# A minibinder against a GST C-terminal domain-containing protein

The starting design, a 70-residue minibinder, had no confidently predicted way of sitting on its target, a GST C-terminal domain-containing protein from Gammaproteobacteria. Binding was never measured, and every structure and outcome here came from a prediction model.

Target sequence: MYKAGFATSQDAYDEAVNGVFASLERLEQILGQHRYLTGDRLTEADLRLWTTLIRFDPVYVTHFKCDQRRISDYLNLYGFLRDIYQMPGIAETVDMAHIRNHYYRSHATINPHGIISIGPAQDLDEPHGRDVRFG

Starting binder sequence: SSSSFVKRIRRYERRSEDGSSLIVVVVVDDGNGNVIVIVYLYDDDGDVQEIYLRLTKEYAEQLVSNIFSR

Here is the predicted structure of the unmutated complex.
């Protein structure tokens, strides 16, 4: 995402953004077969992916121009995002206003006027069904 | 009192094989059957992400095992 958002040429942006969505397509397929990236157990890889996914639609789409698709348009990635979000304790750690302020106001070369986009209409509390689907 | 237990704080860490990332997990057991698991994810850009989980002790032990197995 950083490479796409900070690109100073069209070719650098095209390469970076294509890489992002190629990776998301691979992850979408994996999460269609398994509840978590490595199978039935939550691991470090899942937590790292999740921190990216929670920021993707609210921040990366607009701020870094990663706009080919939204995470909410992926069946499995969006389900995975909600699966982890709904684990006990996690939702309370997400301060979306702080996340958006940090990103939109920390990169003056990308967003010199500090404008924060309106953001996506996401319902991260919507039931995901992955506990039943992969149980 | 059991509420004044010495809180057990356990710290686990693992750096990736190429040195580009680090995970640190801190487990805080409050002595009342509740465990707070704090996960710090460091990436190669120097950014850190913080995740807090409120788990039963059993789930916390399982999660630590899953993260640090291998």
């Amino acid at each position: 995402m950083y490479k796409a958002g900070f690109a100073t040429s069209q070719d650098a942006y095209d390469e970076a953004v294509n890489g992002v969505f190629a990776s998301l397509e691979r992850l979408e397929q994996i999460l269609g077969q398994h509840r978590y990236l490595t199978g039935d157990r939550l691991t470090e890889a899942d937590l790292r992916l999740w921190t990216t996914l929670i920021r993707f639609d609210p921040v990366y789409v607009t701020h870094f121009k990663c706009d080919q698709r939204r995470i909410s348009d992926y069946l499995n990635l969006y389900g995975f995002l909600r699966d982890i979000y709904q684990m006990p304790g996690i939702a309370e750690t997400v301060d979306m206003a702080h996340i958006r302020n940090h990103y939109y106001r920390s990169h003056a070369t990308i967003n010199p006027h500090g404008i924060i986009s309106i953001g996506p209409a996401q319902d991260l509390d919507e039931p995901h069904g992955r506990d039943v689907r992969f149980g | 009192s059991s509420s004044s237990f010495v809180k057990r704080i356990r710290r686990y860490e693992r750096r990736s094989e190429d040195g580009s990332s680090l995970i640190v997990v801190v487990v805080v057991d409050d002595g009342n059957g509740n465990v707070i698991v704090i996960v710090y994810l460091y990436d190669d850009d120097g950014d850190v992400q913080e995740i807090y989980l409120r788990l039963t002790k059993e789930y916390a032990e399982q999660l630590v095992s899953n993260i640090f197995s291998r």

Each trial edited the best design so far and was compared with it.

## The fourth strand and its neighbors

The first trial put arginine in place of Tyr52, in the binder's fourth strand, which had no reliable contacts to lose. Carrying this edit, the binder was predicted to bind better, and it was kept. Arg52 formed a backbone-to-backbone hydrogen bond with target Ile90 and lay against target Thr93. Since tyrosine has the same backbone, the side chain presumably helped the strand settle there.

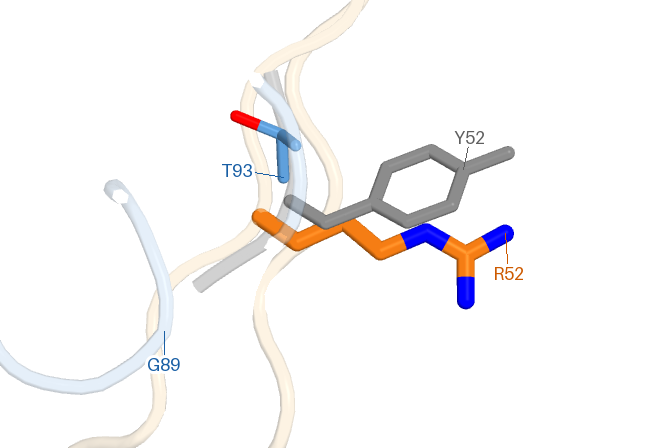
Arginine in place of Tyr52 near target Gly89 and Thr93, with the old side chain gray, the new one orange and target residues blue. The close-ups each come from a single predicted structure, whose polar contacts are dashed; the discussion ignores those that don't recur across predictions.

Trial 2 put tyrosine in place of Arg14, leucine in place of Val39 and lysine in place of Arg54. The arginines had formed salt bridges with target Glu44 and Glu92, respectively, and Val39 had touched target Leu47. The predicted verdict on binding was strongly unfavorable. No dependable placement remained, perhaps because both charge pairs were disturbed at once.

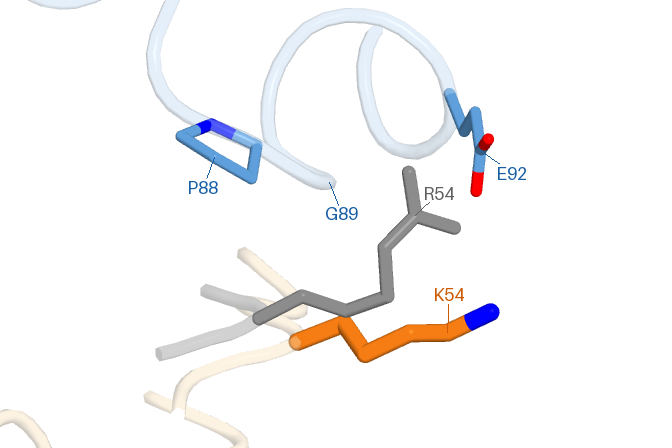
Lysine in place of Arg54, with target Pro88, Gly89 and Glu92.

Trial 3 introduced glutamate in place of Arg14, arginine in place of Gln49 and valine in place of Leu63. The old residues had paired with target Glu44, hydrogen-bonded to target Arg55 and rested on target Leu42, respectively. In simulations of the complex, the variant was predicted to bind less favorably. Its position became uncertain, plausibly because like charges would now face both Glu44 and Arg55.

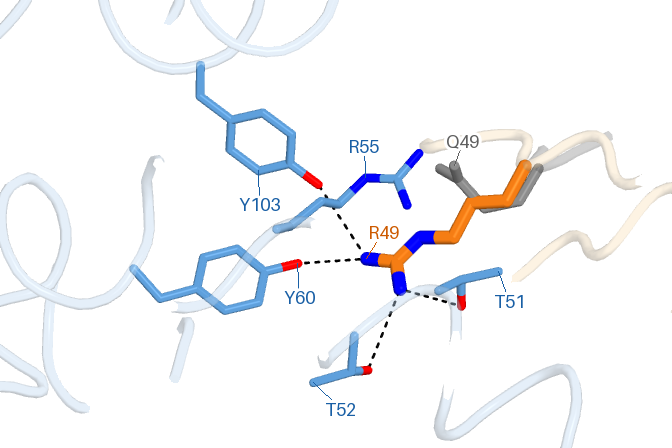
Arginine in place of Gln49, with target residues including Thr51 and Arg55.

Trial 4 put proline in place of Ser21, leucine in place of Ile23, phenylalanine in place of Leu53 and asparagine in place of Arg70. On the target, Ser21 had grazed Arg48, Ile23 had touched Glu44, and Leu53 had lain against Met87 and Ile90; Arg70 had no steady partner. Under these edits the modelled interface became stronger, and all were carried forward. Phe53 reached target Leu42, Leu47 and Ile90, while binder Ile67 gained contact with Leu47. Leu23 stayed on target Glu44, Asn70 barely reached the target and Pro21 made no lasting contact. The ring may have filled the hydrophobic patch better, though its effect was not isolated.

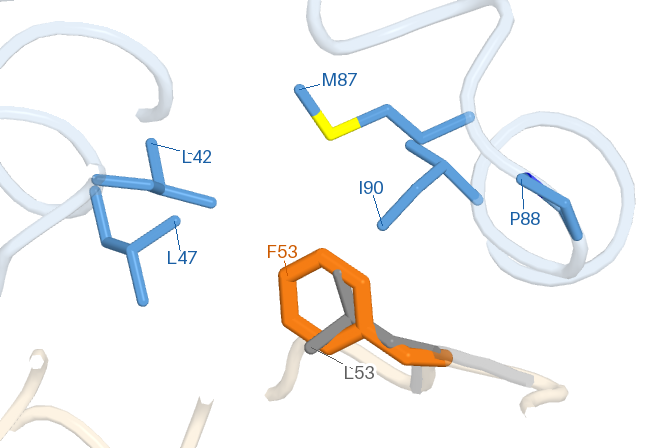
Phenylalanine in place of Leu53, with target Leu42, Leu47, Met87, Pro88 and Ile90.

## Around target Arg48 and Arg55

Trial 5 put tryptophan in place of Tyr42, valine in place of Gln49 and tyrosine in place of Arg54. These had supplied a backbone hydrogen bond to target Arg48, the hydrogen bond to target Arg55 and the salt bridge to target Glu92. Carrying the edits, the binder was predicted to bind worse. Backbone bonds survived, but Val49 and Tyr54 merely leaned on their charged partners, suggesting that packing could not replace polar pairing.

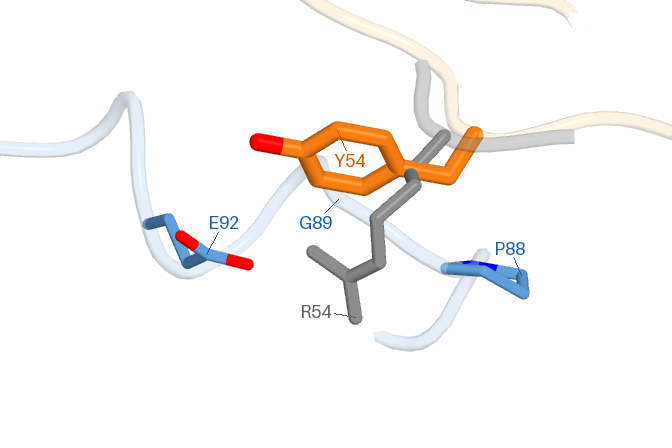
Tyrosine in place of Arg54, with target Pro88, Gly89 and Glu92.

Trial 6 used isoleucine in place of Leu22, threonine in place of Asp45 and leucine in place of Asn66. Leu22 had a backbone hydrogen bond to target Arg48, Asp45 had brushed target Tyr2, and Asn66 had rested on target Arg41. The computed verdict was strongly unfavorable. The model could no longer place the binder reliably, leaving the cause unclear.

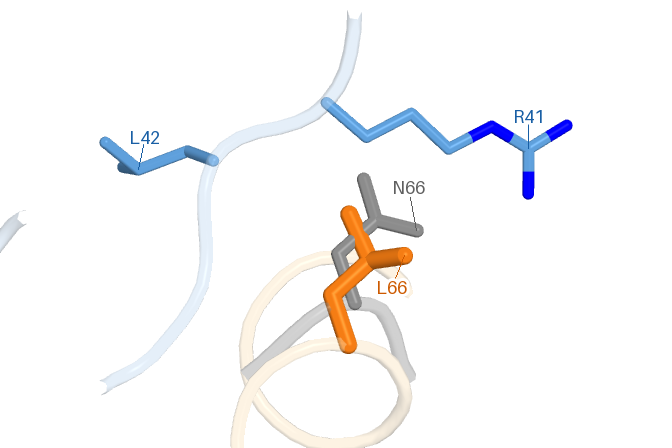
Leucine in place of Asn66, with target Arg41 and Leu42.

Trial 7 put tryptophan in place of Arg14, phenylalanine in place of Leu41, glutamate in place of Asp45 and methionine in place of Ile51. On the target, Arg14 had paired with Glu44, Leu41 had covered Leu47 and Arg48, Asp45 had grazed Tyr2, and Ile51 had touched Leu47, Trp50 and Thr51. In simulations the variant's predicted binding was far less favorable. It had no settled position, and either the removed charge or crowding around Leu47 could have contributed.

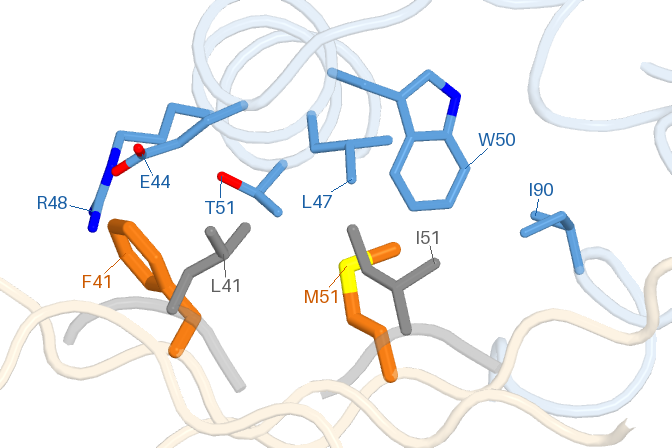
Methionine in place of Ile51 and phenylalanine in place of Leu41, laid onto the earlier design's pose, with target residues including Leu47, Arg48 and Trp50.

Trial 8 tested only aspartate in place of Gln49, which had touched target Thr51 and hydrogen-bonded to target Arg55. The modelled interface became neither stronger nor weaker, and glutamine stayed. Asp49 kept the Thr51 contact and formed a salt bridge with Arg55. The cost of stripping water from a charge may have offset the added attraction.

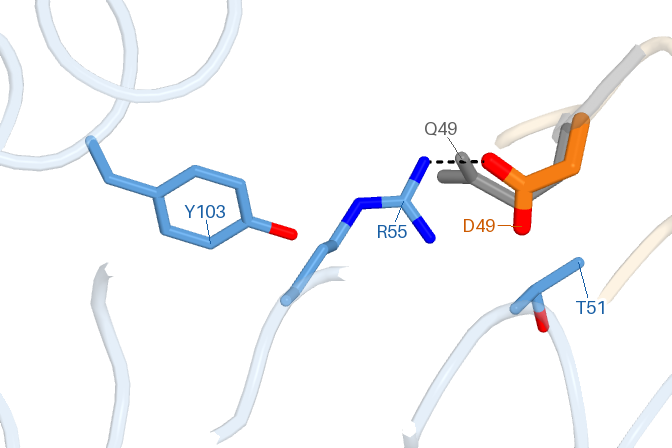
Aspartate in place of Gln49, with target Thr51, Arg55 and Tyr103.

## The surface around target Leu47

Trial 9 put aspartate in place of Phe5 and leucine in place of both Ile51 and Ile67. Phe5 had no steady contact, Ile51 had touched target Leu47, Trp50 and Thr51, and Ile67 had touched target Glu44 and Leu47. Carrying these edits, the binder was predicted to bind better, and it became the best design so far. Leu51 now met target Trp50 and Ile90, Leu67 met target Thr43, and Asp5 stayed clear. Binder Arg14 also no longer sat close to target Arg48. Better packing or reduced repulsion may have helped.

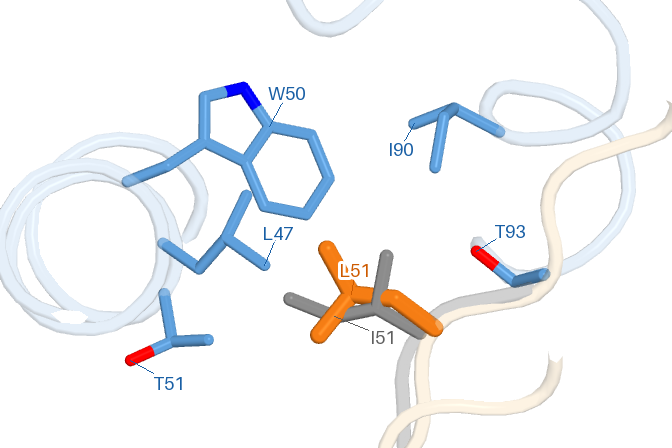
Leucine in place of Ile51, with target residues including Leu47, Trp50 and Ile90.

Trial 10 tested only aspartate in place of Leu41, which had packed against target Leu47 and Arg48. The predicted verdict was strongly unfavorable. The binder lost any reliable placement. Despite the nearby arginine, this spot apparently needed a nonpolar side chain, as a carboxylate is costly to bury against leucine.

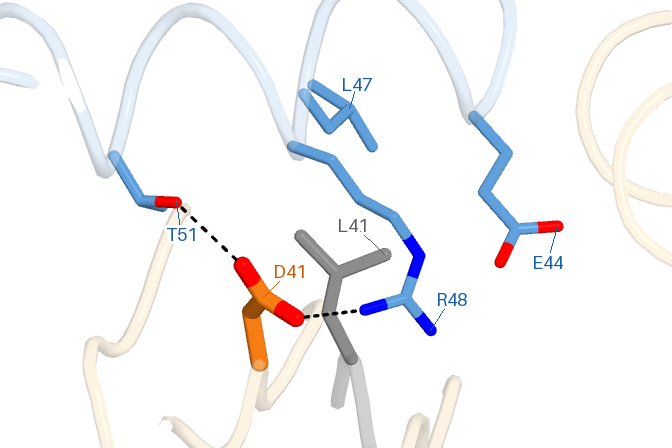
Aspartate in place of Leu41, with target Glu44, Leu47, Arg48 and Thr51.

Trial 11 put asparagine in place of Leu23 and serine in place of Asn66, which had rested against target Glu44 and Arg41, respectively. In simulations the variant was predicted to bind far less favorably. Yet each new residue hydrogen-bonded to its old partner, so the contacts did not explain the decline. Such bonds may gain little where water competes for them.

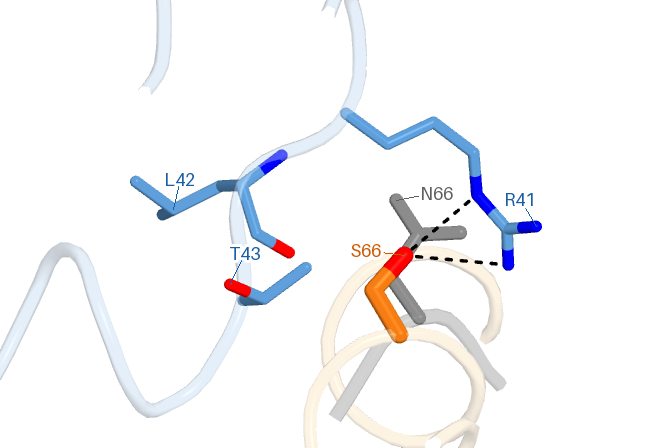
Serine in place of Asn66, with target Arg41, Leu42 and Thr43.

Trial 12 put isoleucine in place of both Leu51 and Phe53. Leu51 had touched target Trp50 and Ile90, and Phe53 had spanned target Leu42, Leu47, Met87 and Ile90. Under these edits the modelled interface became much weaker. Ile51 kept its partners and added Leu47, but Ile53 reached only Ile90. Losing the ring's broad coverage was the likelier cause.

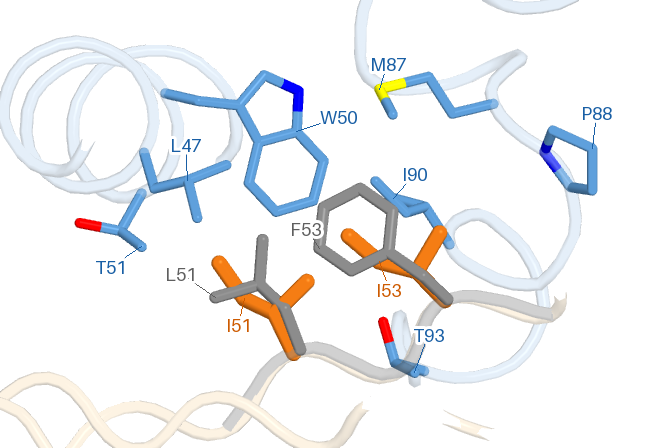
Isoleucine in place of Leu51 and Phe53, with target residues including Leu47, Trp50, Met87 and Ile90.

## The binder's helix and the interface rim

Trial 13 put isoleucine in place of Glu50, which had grazed target Thr93, and glutamate in place of Tyr59, which had no steady contact. Carrying both, the binder was predicted to bind better, and they were retained. Neither gained a partner, although binder Leu67 picked up target Glu44, Phe53 left target Met87 and Arg14 again neared target Arg48. The contacts gave no clear explanation; isoleucine's preference for strands may have steadied the fold.

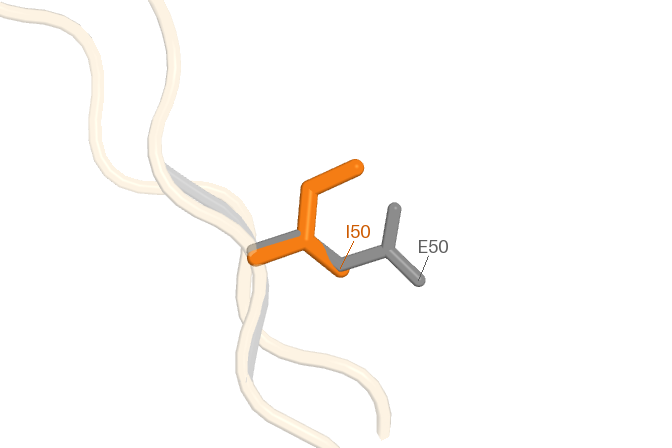
Isoleucine in place of Glu50, with no target residue close enough to be drawn.

Trial 14 used proline in place of Lys7, leucine in place of Ile38 and phenylalanine in place of Leu63. Only Leu63 had steadily touched the target, at Leu42. The computed verdict was strongly unfavorable. Phe63 still met Leu42, but binder Phe53 lost that contact and regained target Met87. The new ring may have displaced its neighbor, or the other edits may have strained the fold.

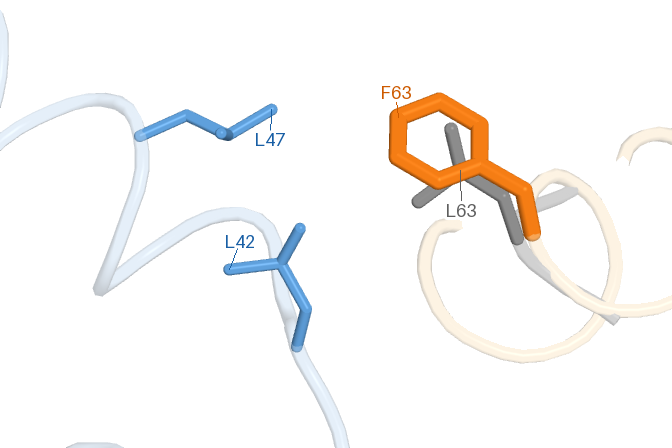
Phenylalanine in place of Leu63, with target Leu42 and Leu47.

Trial 15 put leucine in place of Val6 and aspartate in place of both Gln49 and Ser65. Only Gln49 had lasting contacts, with target Thr51 and Arg55. In simulations the variant was predicted to bind about as favorably as the best design so far, and it was set aside. Asp49 again formed its salt bridge without evident benefit, Asp65 merely brushed target Arg41 and Leu6 found no partner.

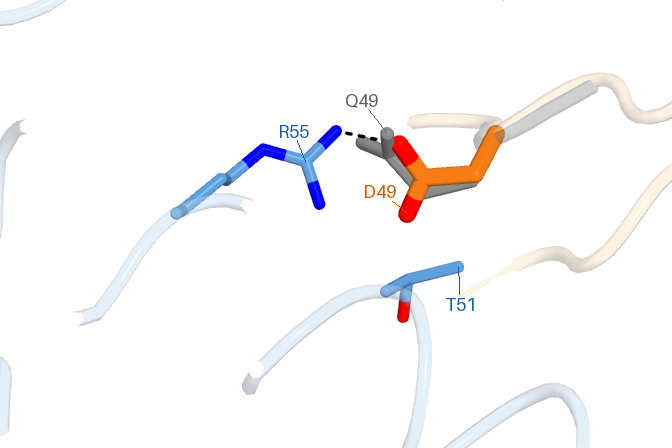
Aspartate in place of Gln49, with target Thr51 and Arg55.

## The target's Pro88 to Thr93 stretch and outlying contacts

Trial 16 put phenylalanine in place of Leu51, lysine in place of Arg52, methionine in place of Arg54 and valine in place of Leu63. On the target, Leu51 had engaged Trp50 and Ile90; Arg52, Ile90 and Thr93; Arg54, Pro88, Gly89 and Glu92; and Leu63, Leu42. Under the edits the modelled interface became weaker. Phe51 and Lys52 preserved the old contacts, but Met54 lacked the Glu92 salt bridge and Val63 fell short of Leu42. Those losses offered the likeliest explanation.

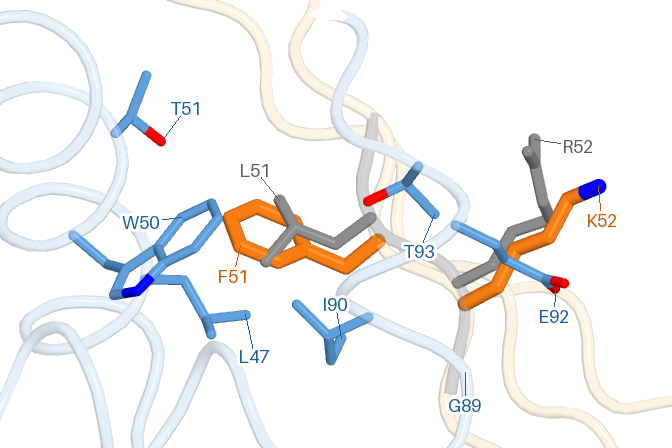
Phenylalanine in place of Leu51 and lysine in place of Arg52, with target residues including Trp50, Ile90 and Thr93.

Trial 17 put methionine in place of Leu22, leucine in place of Gln49 and asparagine in place of Arg54, whose polar partners had included target Arg48, Arg55 and Glu92, respectively. Carrying these edits, the binder was predicted to bind far worse. Backbone bonds persisted, but the links to Arg55 and Glu92 vanished, and binder Leu51 slid from target Ile90 to Leu47. As in trial 5, losing both polar pairings was probably costly.

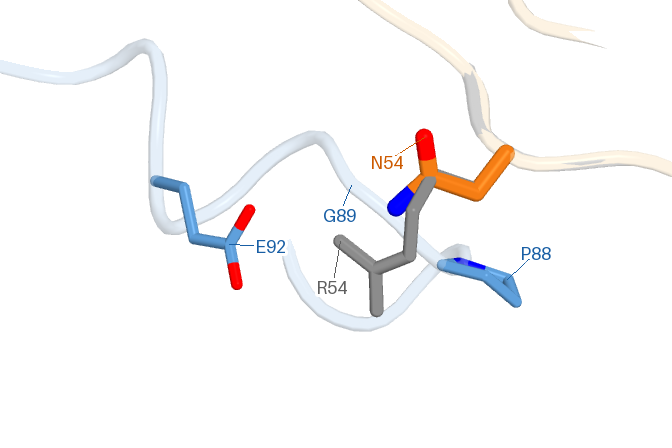
Asparagine in place of Arg54, with target Pro88, Gly89 and Glu92.

Trial 18 used histidine in place of Asp47 and glutamate in place of Gln62, neither of which had a steady contact. The predicted verdict was neutral, and the edits were dropped. The new side chains were equally unengaged, which likely explained the indifference.

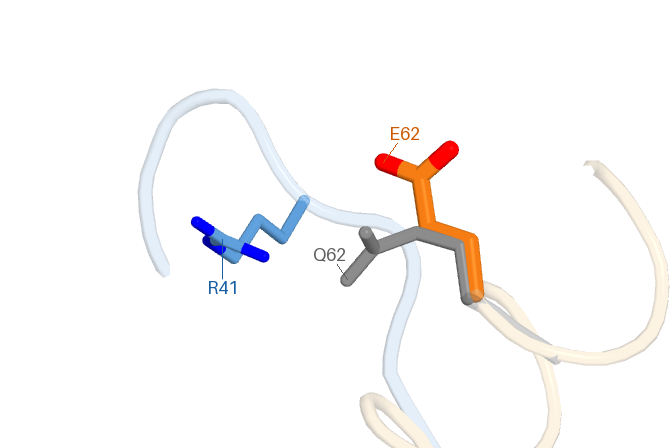
Glutamate in place of Gln62, with target Arg41.

Trial 19 put lysine in place of Arg14, glutamate in place of Asp45, tyrosine in place of Arg52 and alanine in place of Leu67. Arg14 had paired with target Glu44, Asp45 had no steady partner, Arg52 had engaged target Ile90 and Thr93, and Leu67 had covered target Thr43 and Glu44. In simulations the variant's computed binding was far less favorable. Lys14 and Tyr52 kept those contacts and Glu45 reached target Tyr2, but Ala67 only grazed Glu44. Lost helix packing may have mattered, as may undoing the first trial's edit.

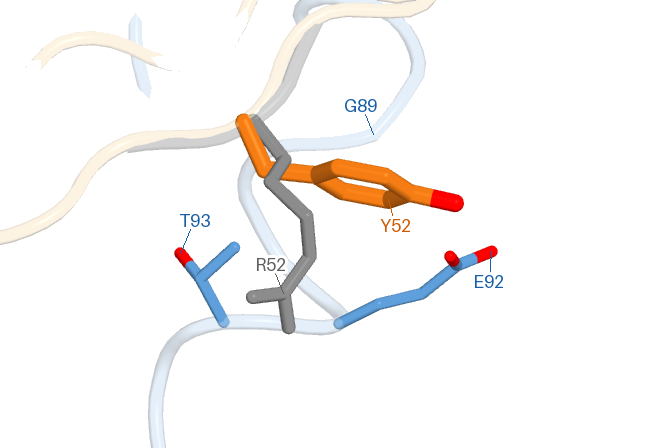
Tyrosine in place of Arg52, with target Gly89, Glu92 and Thr93.

## What the target asks of a binder

The best design overall came from trial 13 and included the edits of trials 1, 4 and 9. It had a confidently modelled interface and was predicted to bind far better than the start.

Final binder sequence: SSSSDVKRIRRYERRSEDGSPLLVVVVVDDGNGNVIVIVYLYDDDGDVQILRFRLTKEEAEQLVSNLFSN

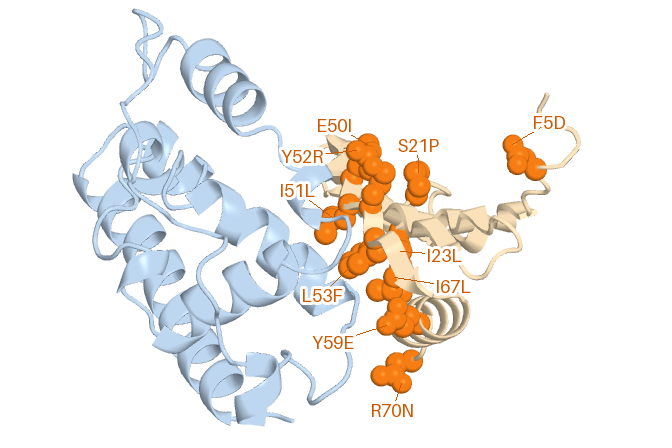
The whole final complex, with the target pale blue, the binder pale orange and side chains that differ from the start as orange spheres.

The predictions favored nonpolar cover for target Leu42, Leu47, Trp50 and Ile90, supplied by binder Val39, Leu41, Leu51, Leu63 and an aromatic ring at 53. Binder Leu23 and Leu67 packed beside this patch at target Glu44, and Asn66 rested on target Arg41. Backbone hydrogen bonds tied binder positions 52 and 54 to target Ile90 and Pro88, and positions 22 and 42 to target Arg48.

Around that core, the predictions favored arginine at binder position 52, arginines at 14 and 54 facing target Glu44 and Glu92, and glutamine or aspartate at 49 facing target Arg55. Only the preferences at 41, 49 and 52 were tested by lone edits; the rest were inferred from combinations.

The predictions argued against a negative charge at binder position 41 and, less directly, against shrinking 53 or 67, resizing 63, or giving up the polar pairings at 14, 49 and 54. An added hydrogen bond or salt bridge did not by itself assure better predicted binding.